Biochemist: The target is a peptidase C39-like domain-containing protein from Pseudomonadota.

Target sequence: MANFYSDSHGERWGVMIQEKNQSCGPASVAMTKVYYTSSITGGLEAEARKLSQNYPDNFTESNGTGSIENLASVLRAEGVKTYNALFVENVWAYLYAYAKDNTPVLCHVRWKKGGHFIVCVAVYKTDQKCVFLDPWYGLVEISGSKLPTYTVQDSTGTFEPVAIGALSGWIIVTKR

Starting minibinder: MKFKTLEEALEEIKDGEILSSDKEDHDDGTKVVIIEFERENDDGKEAIYQATAFVDKDGTVDFEIDQLN

Modelled complex:
Amino acid sequence: MANFYSDSHGERWGVMIQEKNQSCGPASVAMTKVYYTSSITGGLEAEARKLSQNYPDNFTESNGTGSIENLASVLRAEGVKTYNALFVENVWAYLYAYAKDNTPVLCHVRWKKGGHFIVCVAVYKTDQKCVFLDPWYGLVEISGSKLPTYTVQDSTGTFEPVAIGALSGWIIVTKR
Amino acid sequence: MKFKTLEEALEEIKDGEILSSDKEDHDDGTKVVIIEFERENDDGKEAIYQATAFVDKDGTVDFEIDQLN
């Protein structure tokens, strides 16, 4: 599934549900690319996954546990400027800090038994709210007070009834 | 708010109580400094704020203060 969806402030974001079960990292890269191009084109997740194999700790169709540094390298290979990956204890503060430039921040989520990747595309300071694009659930708006305990539930019951994850502190800040 | 140096920018919050500070150096030579501090708001009540300083390579600073609560 790929389309533009509106957040609660009427801003539209390109959402791409991951095409392969292990591709949350490459899908997050694809959605970040869409932010900068304002265009959803076919094959972006697959292209990101292919480029990932050129760098250490890579992602494949069967391996979703590559490193965030791999994803930063993939983003840069696709022409998206990024700083080197950062590890920060208070992800909230950094998301709020970078909101003035309205630039995507790719975030690692640690689950009880694994990891996940999502993209912060907007921070609304007056509402204390962050907008994430999640390769599993699409556009998700999360209160800033809930970021340290970010929780995603599978509404279909395919996963455990309550999946509890937290932003790990690993982020990629993109820049224009 | 723009300042010529980080020292000048930090004068804006000298009347606050620093709760935490953090810094991240970017690989392009810029950096971000984040300071959480407490001081009285316009209503005379203590509030918590975040000051963010984006420090460019020449030392100039783009500075923001946001109330968190």

Structural biologist: Every structure and binding effect we discuss is computed, not measured.

Biochemist: The first step is Asp28Ile, in a binder loop. The aspartate rests against the target's Tyr83 and forms a salt bridge with its Lys175. Does this favour binding or disfavour it?

Structural biologist: The prediction strongly disfavours it, and the binder can no longer be placed reliably. Isoleucine cannot pair with lysine, so the charge probably matters.

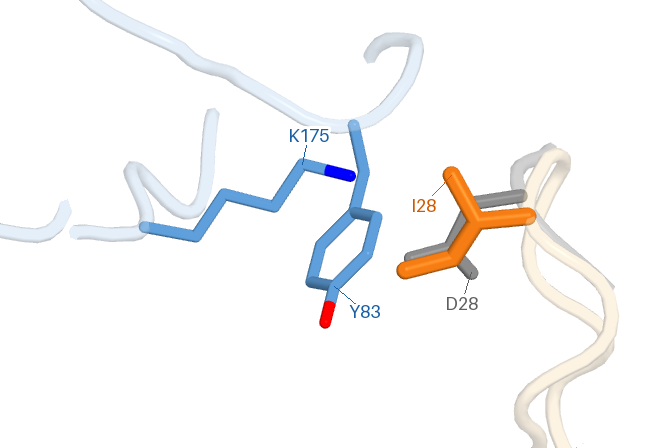
Asp28Ile overlaid on the earlier pose, with the old side chain gray, the new one orange, and target Tyr83 and Lys175 blue. The close-ups each come from a single predicted structure, whose polar contacts are dashed; some don't hold up in repeat predictions, and the text doesn't count them.

Biochemist: Next come Glu24Asp, Asp27Leu and Phe54Tyr. On the target, the glutamate contacts Val88 and Tyr94, the aspartate Tyr83 and Asn84, and the phenylalanine Ala97, Tyr98 and Lys100. Should I prioritize this variant?

Structural biologist: No, predicted binding falls sharply. No dependable pose emerges, and the substitutions' effects cannot be separated.

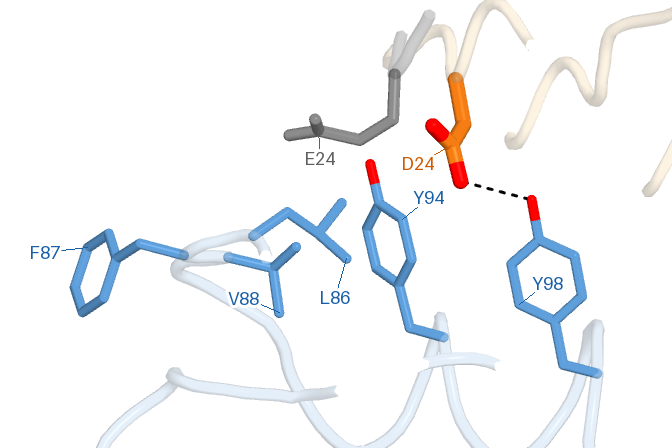
Glu24Asp with target Leu86, Phe87, Val88, Tyr94 and Tyr98.

Biochemist: Do His26Asn and Ile34Thr improve binding? The histidine touches the target's Tyr83 and hydrogen-bonds to its Tyr98; the isoleucine covers its Ala93, Tyr94 and Ala97.

Structural biologist: No, modelled binding is far worse, with an uncertain pose. Both replacements are smaller, perhaps leaving too little surface against the target.

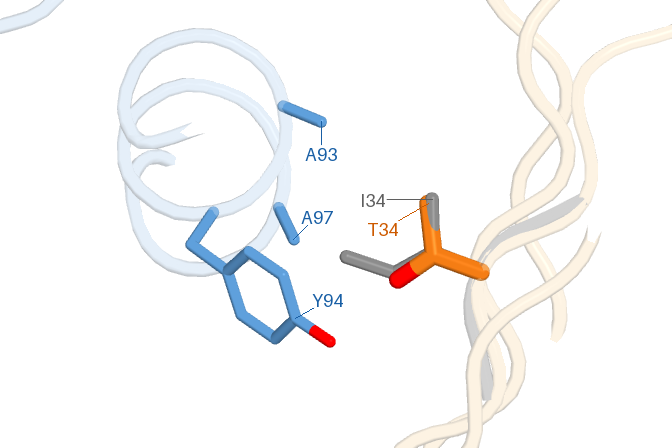
Ile34Thr overlaid on the earlier pose, with target Ala93, Tyr94 and Ala97.

Biochemist: Take Thr30Gln, Val32Ser and Glu64His. The threonine grazes target Tyr83, the valine meets target Tyr94, and the glutamate pairs with target Lys125. Does this bind more tightly than the working design?

Structural biologist: No, it is predicted to be much weaker and finds no convincing placement. Losing a nonpolar contact or a salt bridge could each contribute.

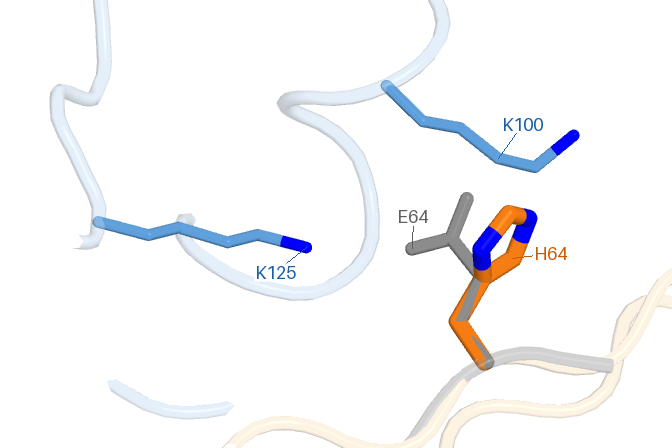
Glu64His overlaid on the earlier pose, with target Lys100 and Lys125.

Biochemist: On the binder's second strand, Glu24 lies against target Val88 and Tyr94, while Asp25 brushes target Leu86. Do Glu24Lys and Asp25Glu favour binding?

Structural biologist: They do in the prediction, and both enter the working design. Lys24 keeps the old contacts and hydrogen-bonds to the target's Phe87 backbone, something lysine's amine can do and a carboxylate cannot do with a carbonyl. Glu25 remains peripheral, and binder His26 gains target Leu86. The new bond is a plausible reason, though neither substitution is isolated.

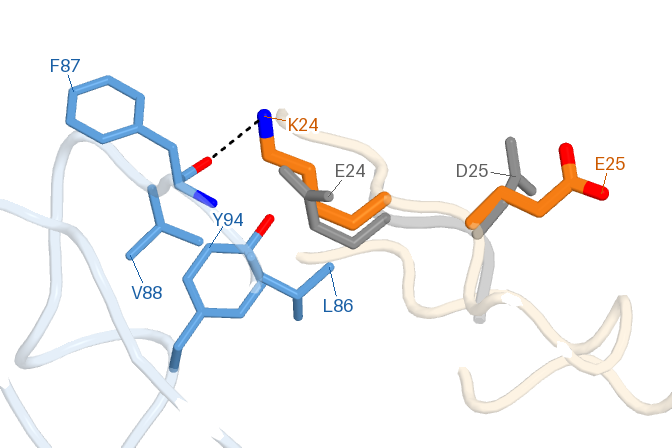
Glu24Lys and Asp25Glu with target Leu86, Phe87, Val88 and Tyr94.

Biochemist: Gln50, on the binder's fourth strand, touches target Ala93 and hydrogen-bonds to its backbone. Is Gln50Leu worth prioritizing?

Structural biologist: Yes, predicted binding rises, so we keep it. Leucine loses the hydrogen bond but spans target Ala93 and Tyr96. Nonpolar contact with this helix apparently outweighs that loss and others, including the salt bridge from binder Asp62 to target Lys100.

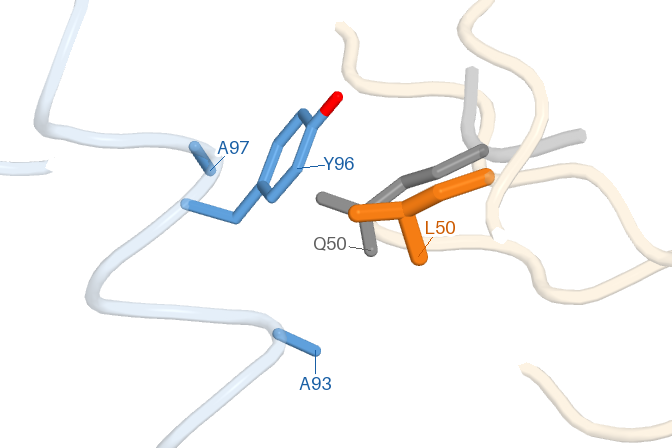
Gln50Leu with target Ala93, Tyr96 and Ala97.

Biochemist: The binder's loop residue Asp27 contacts target Tyr83 and Asn84, hydrogen-bonding to the latter's backbone. Does Asp27Ala make it bind better?

Structural biologist: No, computed binding is far worse. Alanine only skims target Asn84, and binder Asp28 loses target Tyr83. The aspartate's hydrogen bond may hold this loop in place.

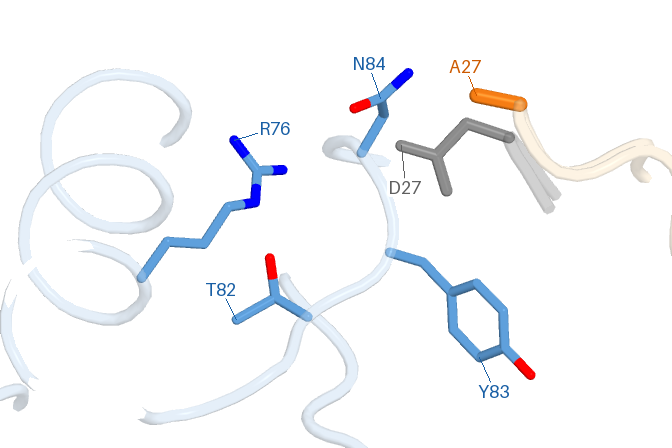
Asp27Ala with target Arg76, Thr82, Tyr83 and Asn84.

Biochemist: Now Val32Tyr with Asp66Trp. The valine touches target Tyr94; the aspartate touches target Tyr96 and pairs with target Lys125. Is binding tighter?

Structural biologist: No, it is expected to be much weaker. Tyr32 reaches target Ala97 and Tyr98, and Trp66 meets target Tyr96, Lys100 and Lys125 without a salt bridge. Binder Ile34 and Phe54 both lose target Ala97, so the added bulk may displace existing packing.

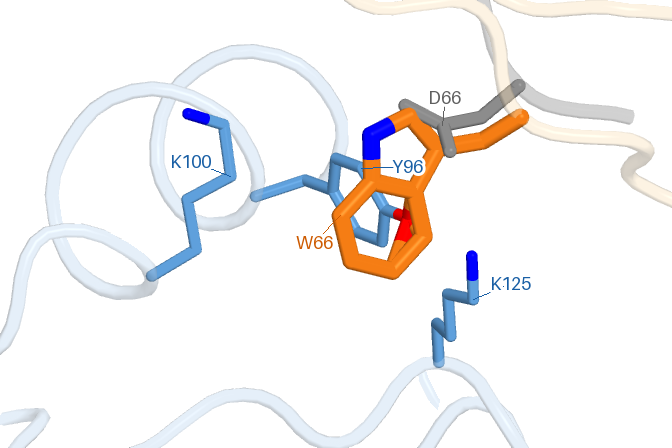
Asp66Trp with target Tyr96, Lys100 and Lys125.

Biochemist: What about Ile34Thr alone? That third-strand isoleucine covers target Ala93, Tyr94 and Ala97. Favourable or unfavourable?

Structural biologist: Strongly unfavourable in the model. Threonine keeps target Ala93 and Tyr94 but misses Ala97, and binder His26 loses its packing with target Tyr98. This patch seems to need isoleucine's reach and nonpolar character.

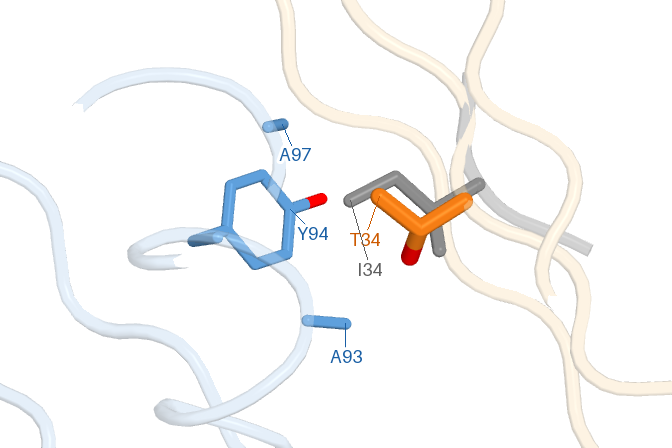
Ile34Thr with target Ala93, Tyr94 and Ala97.

Biochemist: Would you prioritize Leu50Lys with Phe54Glu? The leucine sits against target Ala93 and Tyr96, the phenylalanine against target Ala97, Tyr98 and Lys100.

Structural biologist: No, predicted binding drops steeply, leaving no trustworthy pose. Burying charges against this largely nonpolar helix face is probably costly.

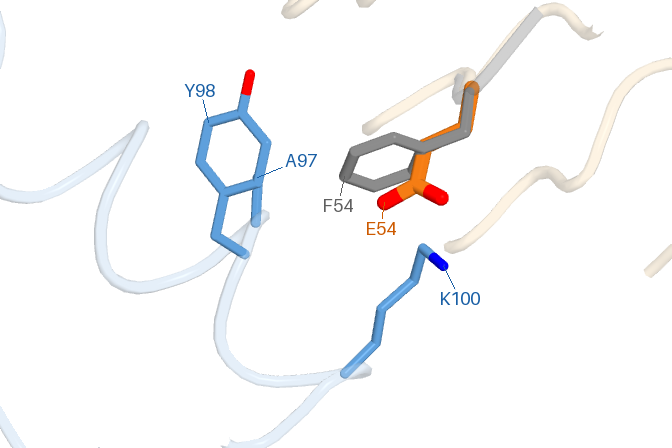
Phe54Glu overlaid on the earlier pose, with target Ala97, Tyr98 and Lys100.

Biochemist: Do Phe54Leu and Asp62Ser help? The phenylalanine has those same partners, and the aspartate now only grazes target Lys100.

Structural biologist: No, modelled binding is much worse. Leu54 retains target Ala97 and Tyr98 but loses Lys100, which Ser62 hardly reaches. Binder Ile34 also loses target Ala97. The ring may support the surrounding packing, although removing the acid could matter too.

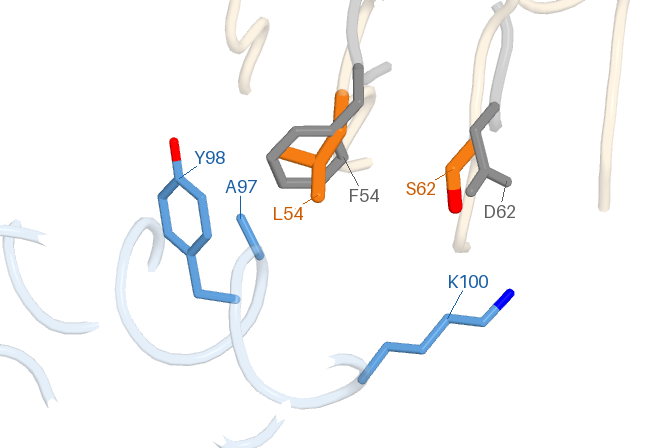
Phe54Leu and Asp62Ser with target Ala97, Tyr98 and Lys100.

Biochemist: Consider Asp22Thr, His26Asn and Leu50Gln. On the target, the aspartate hydrogen-bonds to Tyr94, the histidine engages Tyr83 and Tyr98, and the leucine meets Ala93 and Tyr96. Is this tighter than the working design?

Structural biologist: No, the prediction is far weaker and the placement unresolved. Leu50Gln undoes an earlier gain, but the other substitutions may contribute as well.

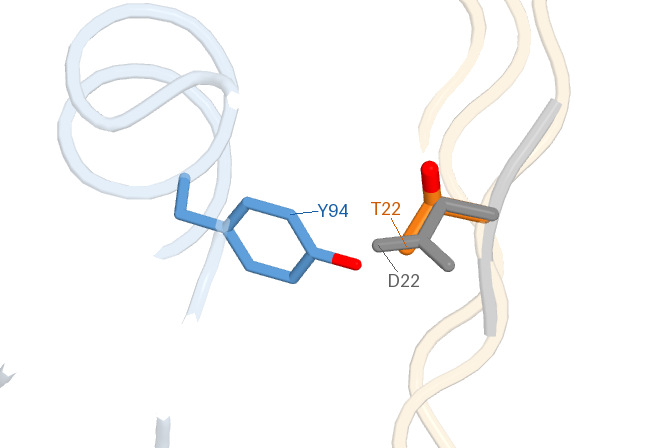
Asp22Thr overlaid on the earlier pose, with target Tyr94.

Biochemist: Next are Thr52Met, Asp66Trp and Leu68Gln. The threonine touches target Ala97, and the aspartate target Tyr96 and Lys125. The leucine meets target Tyr96 and bonds through its backbone to target Gln128. Do they favour binding or disfavour it?

Structural biologist: Neither, it seems; predicted binding is about the same, and the working design stays. Met52 adds target Tyr96, and Trp66 contacts target Trp92, Tyr96 and Gln128. However, the Lys125 salt bridge from position 66 goes, Gln68 makes only glancing contact, and binder Ile34 and Leu50 each lose packing. Gains and losses may cancel. Tryptophan can evidently fit here, which casts suspicion on Val32Tyr in the earlier pair.

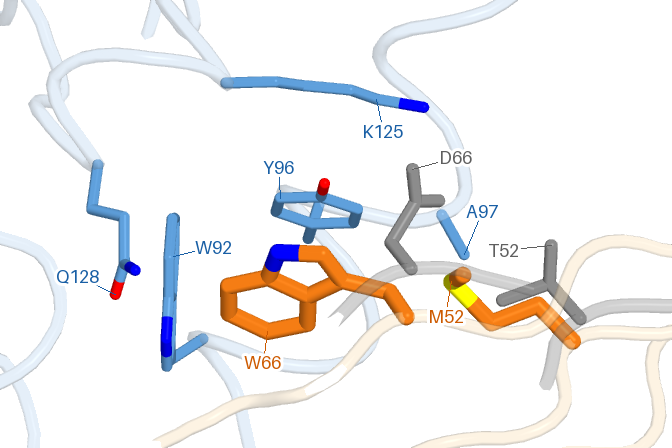
Asp66Trp and Thr52Met with target Trp92, Tyr96, Ala97, Lys125 and Gln128.

Biochemist: Should I prioritize Asp22Leu, Lys23Tyr and Glu25Ser? The aspartate hydrogen-bonds to target Tyr94, the lysine brushes it, and the glutamate brushes target Leu86.

Structural biologist: No, computed binding falls a long way. Leu22 contacts target Glu89, Asn90 and Tyr94, Tyr23 bonds to that tyrosine through its backbone, and Ser25 stays marginal. Losing the aspartate's hydrogen bond, and binder Leu50's contact with target Ala93, may outweigh the additions.

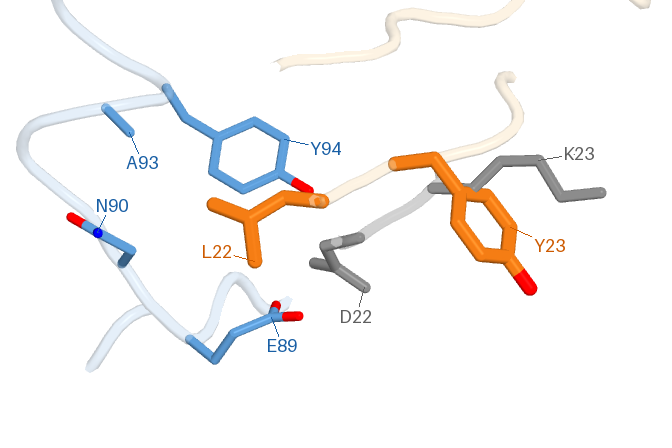
Asp22Leu and Lys23Tyr with target Glu89, Asn90, Ala93 and Tyr94.

Biochemist: Do Glu25Ala and Asp66Glu improve binding? The glutamate skims target Leu86; the aspartate touches target Tyr96 and pairs with target Lys125.

Structural biologist: No, it is predicted to bind worse. Ala25 remains at the edge, while Glu66 keeps both partners and adds a hydrogen bond to target Tyr96. The contacts don't explain this decline.

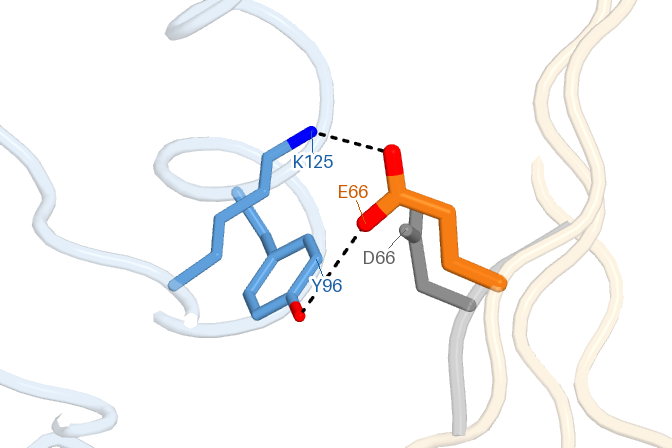
Asp66Glu with target Tyr96 and Lys125.

Biochemist: Now Glu36Gln, Thr52Ile and Gln67Glu. The glutamate grazes target Asn90, the threonine touches target Ala97, and the glutamine's backbone bonds to target Gln128. Is binding tighter?

Structural biologist: Yes, it is predicted to be tighter, and all three are carried forward. Ile52 spans target Tyr96 and Ala97, while positions 36 and 67 keep their contacts. Binder Asp66 trades its salt bridge for a hydrogen bond to target Tyr96, and binder Asn69 replaces Leu68 in bonding to target Gln128. Isoleucine plausibly suits the helix, but methionine reached the same residues without a net gain, so the credit stays shared.

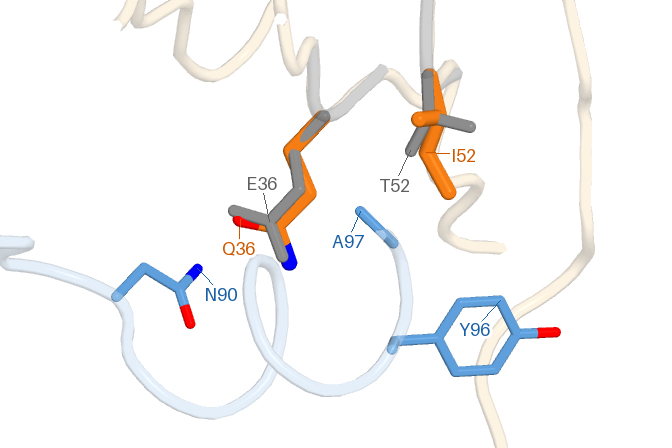
Thr52Ile and Glu36Gln with target Asn90, Tyr96 and Ala97.

Biochemist: Does Ile34Trp favour binding? The isoleucine lies against target Ala93, Tyr94 and Ala97.

Structural biologist: The prediction strongly disfavours it, with no reliable pose. Tryptophan is probably too bulky. Given the threonine result, this site seems to want a medium-sized nonpolar side chain.

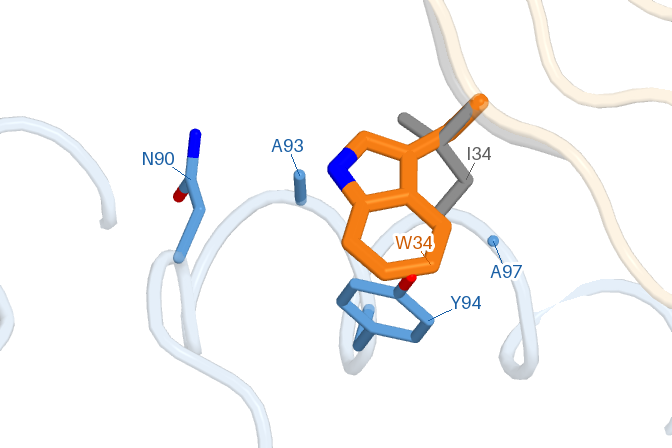
Ile34Trp overlaid on the earlier pose, with target Asn90, Ala93, Tyr94 and Ala97.

Biochemist: Which design comes out best overall?

Structural biologist: The one carrying Glu24Lys, Asp25Glu, Glu36Gln, Gln50Leu, Thr52Ile and Gln67Glu. It is predicted to bind far better than the start, with a confidently modelled interface.

Final sequence: MKFKTLEEALEEIKDGEILSSDKKEHDDGTKVVIIQFERENDDGKEAIYLAIAFVDKDGTVDFEIDELN

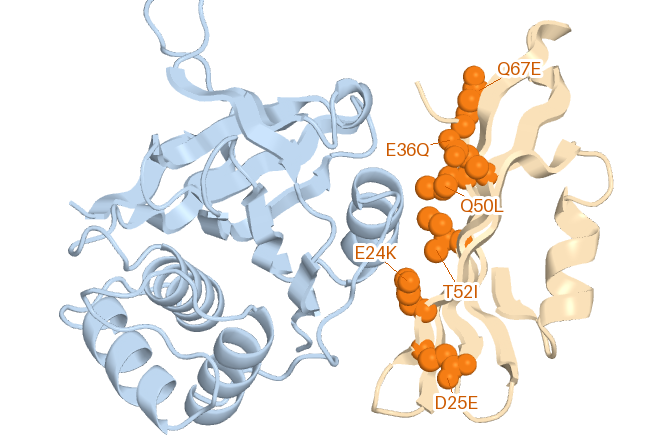
The final complex, with the target pale blue, the binder pale orange, and side chains that differ from the start as orange spheres.

Biochemist: So what does this target want from a binder?

Structural biologist: The predictions favour a well-fitted nonpolar surface against the target helix bearing Ala93, Tyr94, Tyr96, Ala97 and Tyr98. The binder supplies it with Val32, Ile34, Leu50, Ile52 and Phe54, the evidence being clearest at 34 and 50.

Around that core, they favour polar partners. Binder Asp22, His26 and Asp66 hydrogen-bond to target Tyr94, Tyr98 and Tyr96 respectively, and binder Lys24 to the target's Phe87 backbone. The binder's loop wants its acids: Asp27 engages target Asn84 and, in the final model, Arg76, while Asp28 pairs with target Lys175. Binder Glu64 pairs with target Lys125, and backbone groups at the binder's end hold target Gln128.

The predictions argue against stripping those loop acids and against threonine or tryptophan at 34. Less certainly, because the substitutions came in groups, they argue against charges at 50 and 54, a smaller residue at 54, and a bulky one at 32. Extra contacts seem to offer little when they disturb the core packing.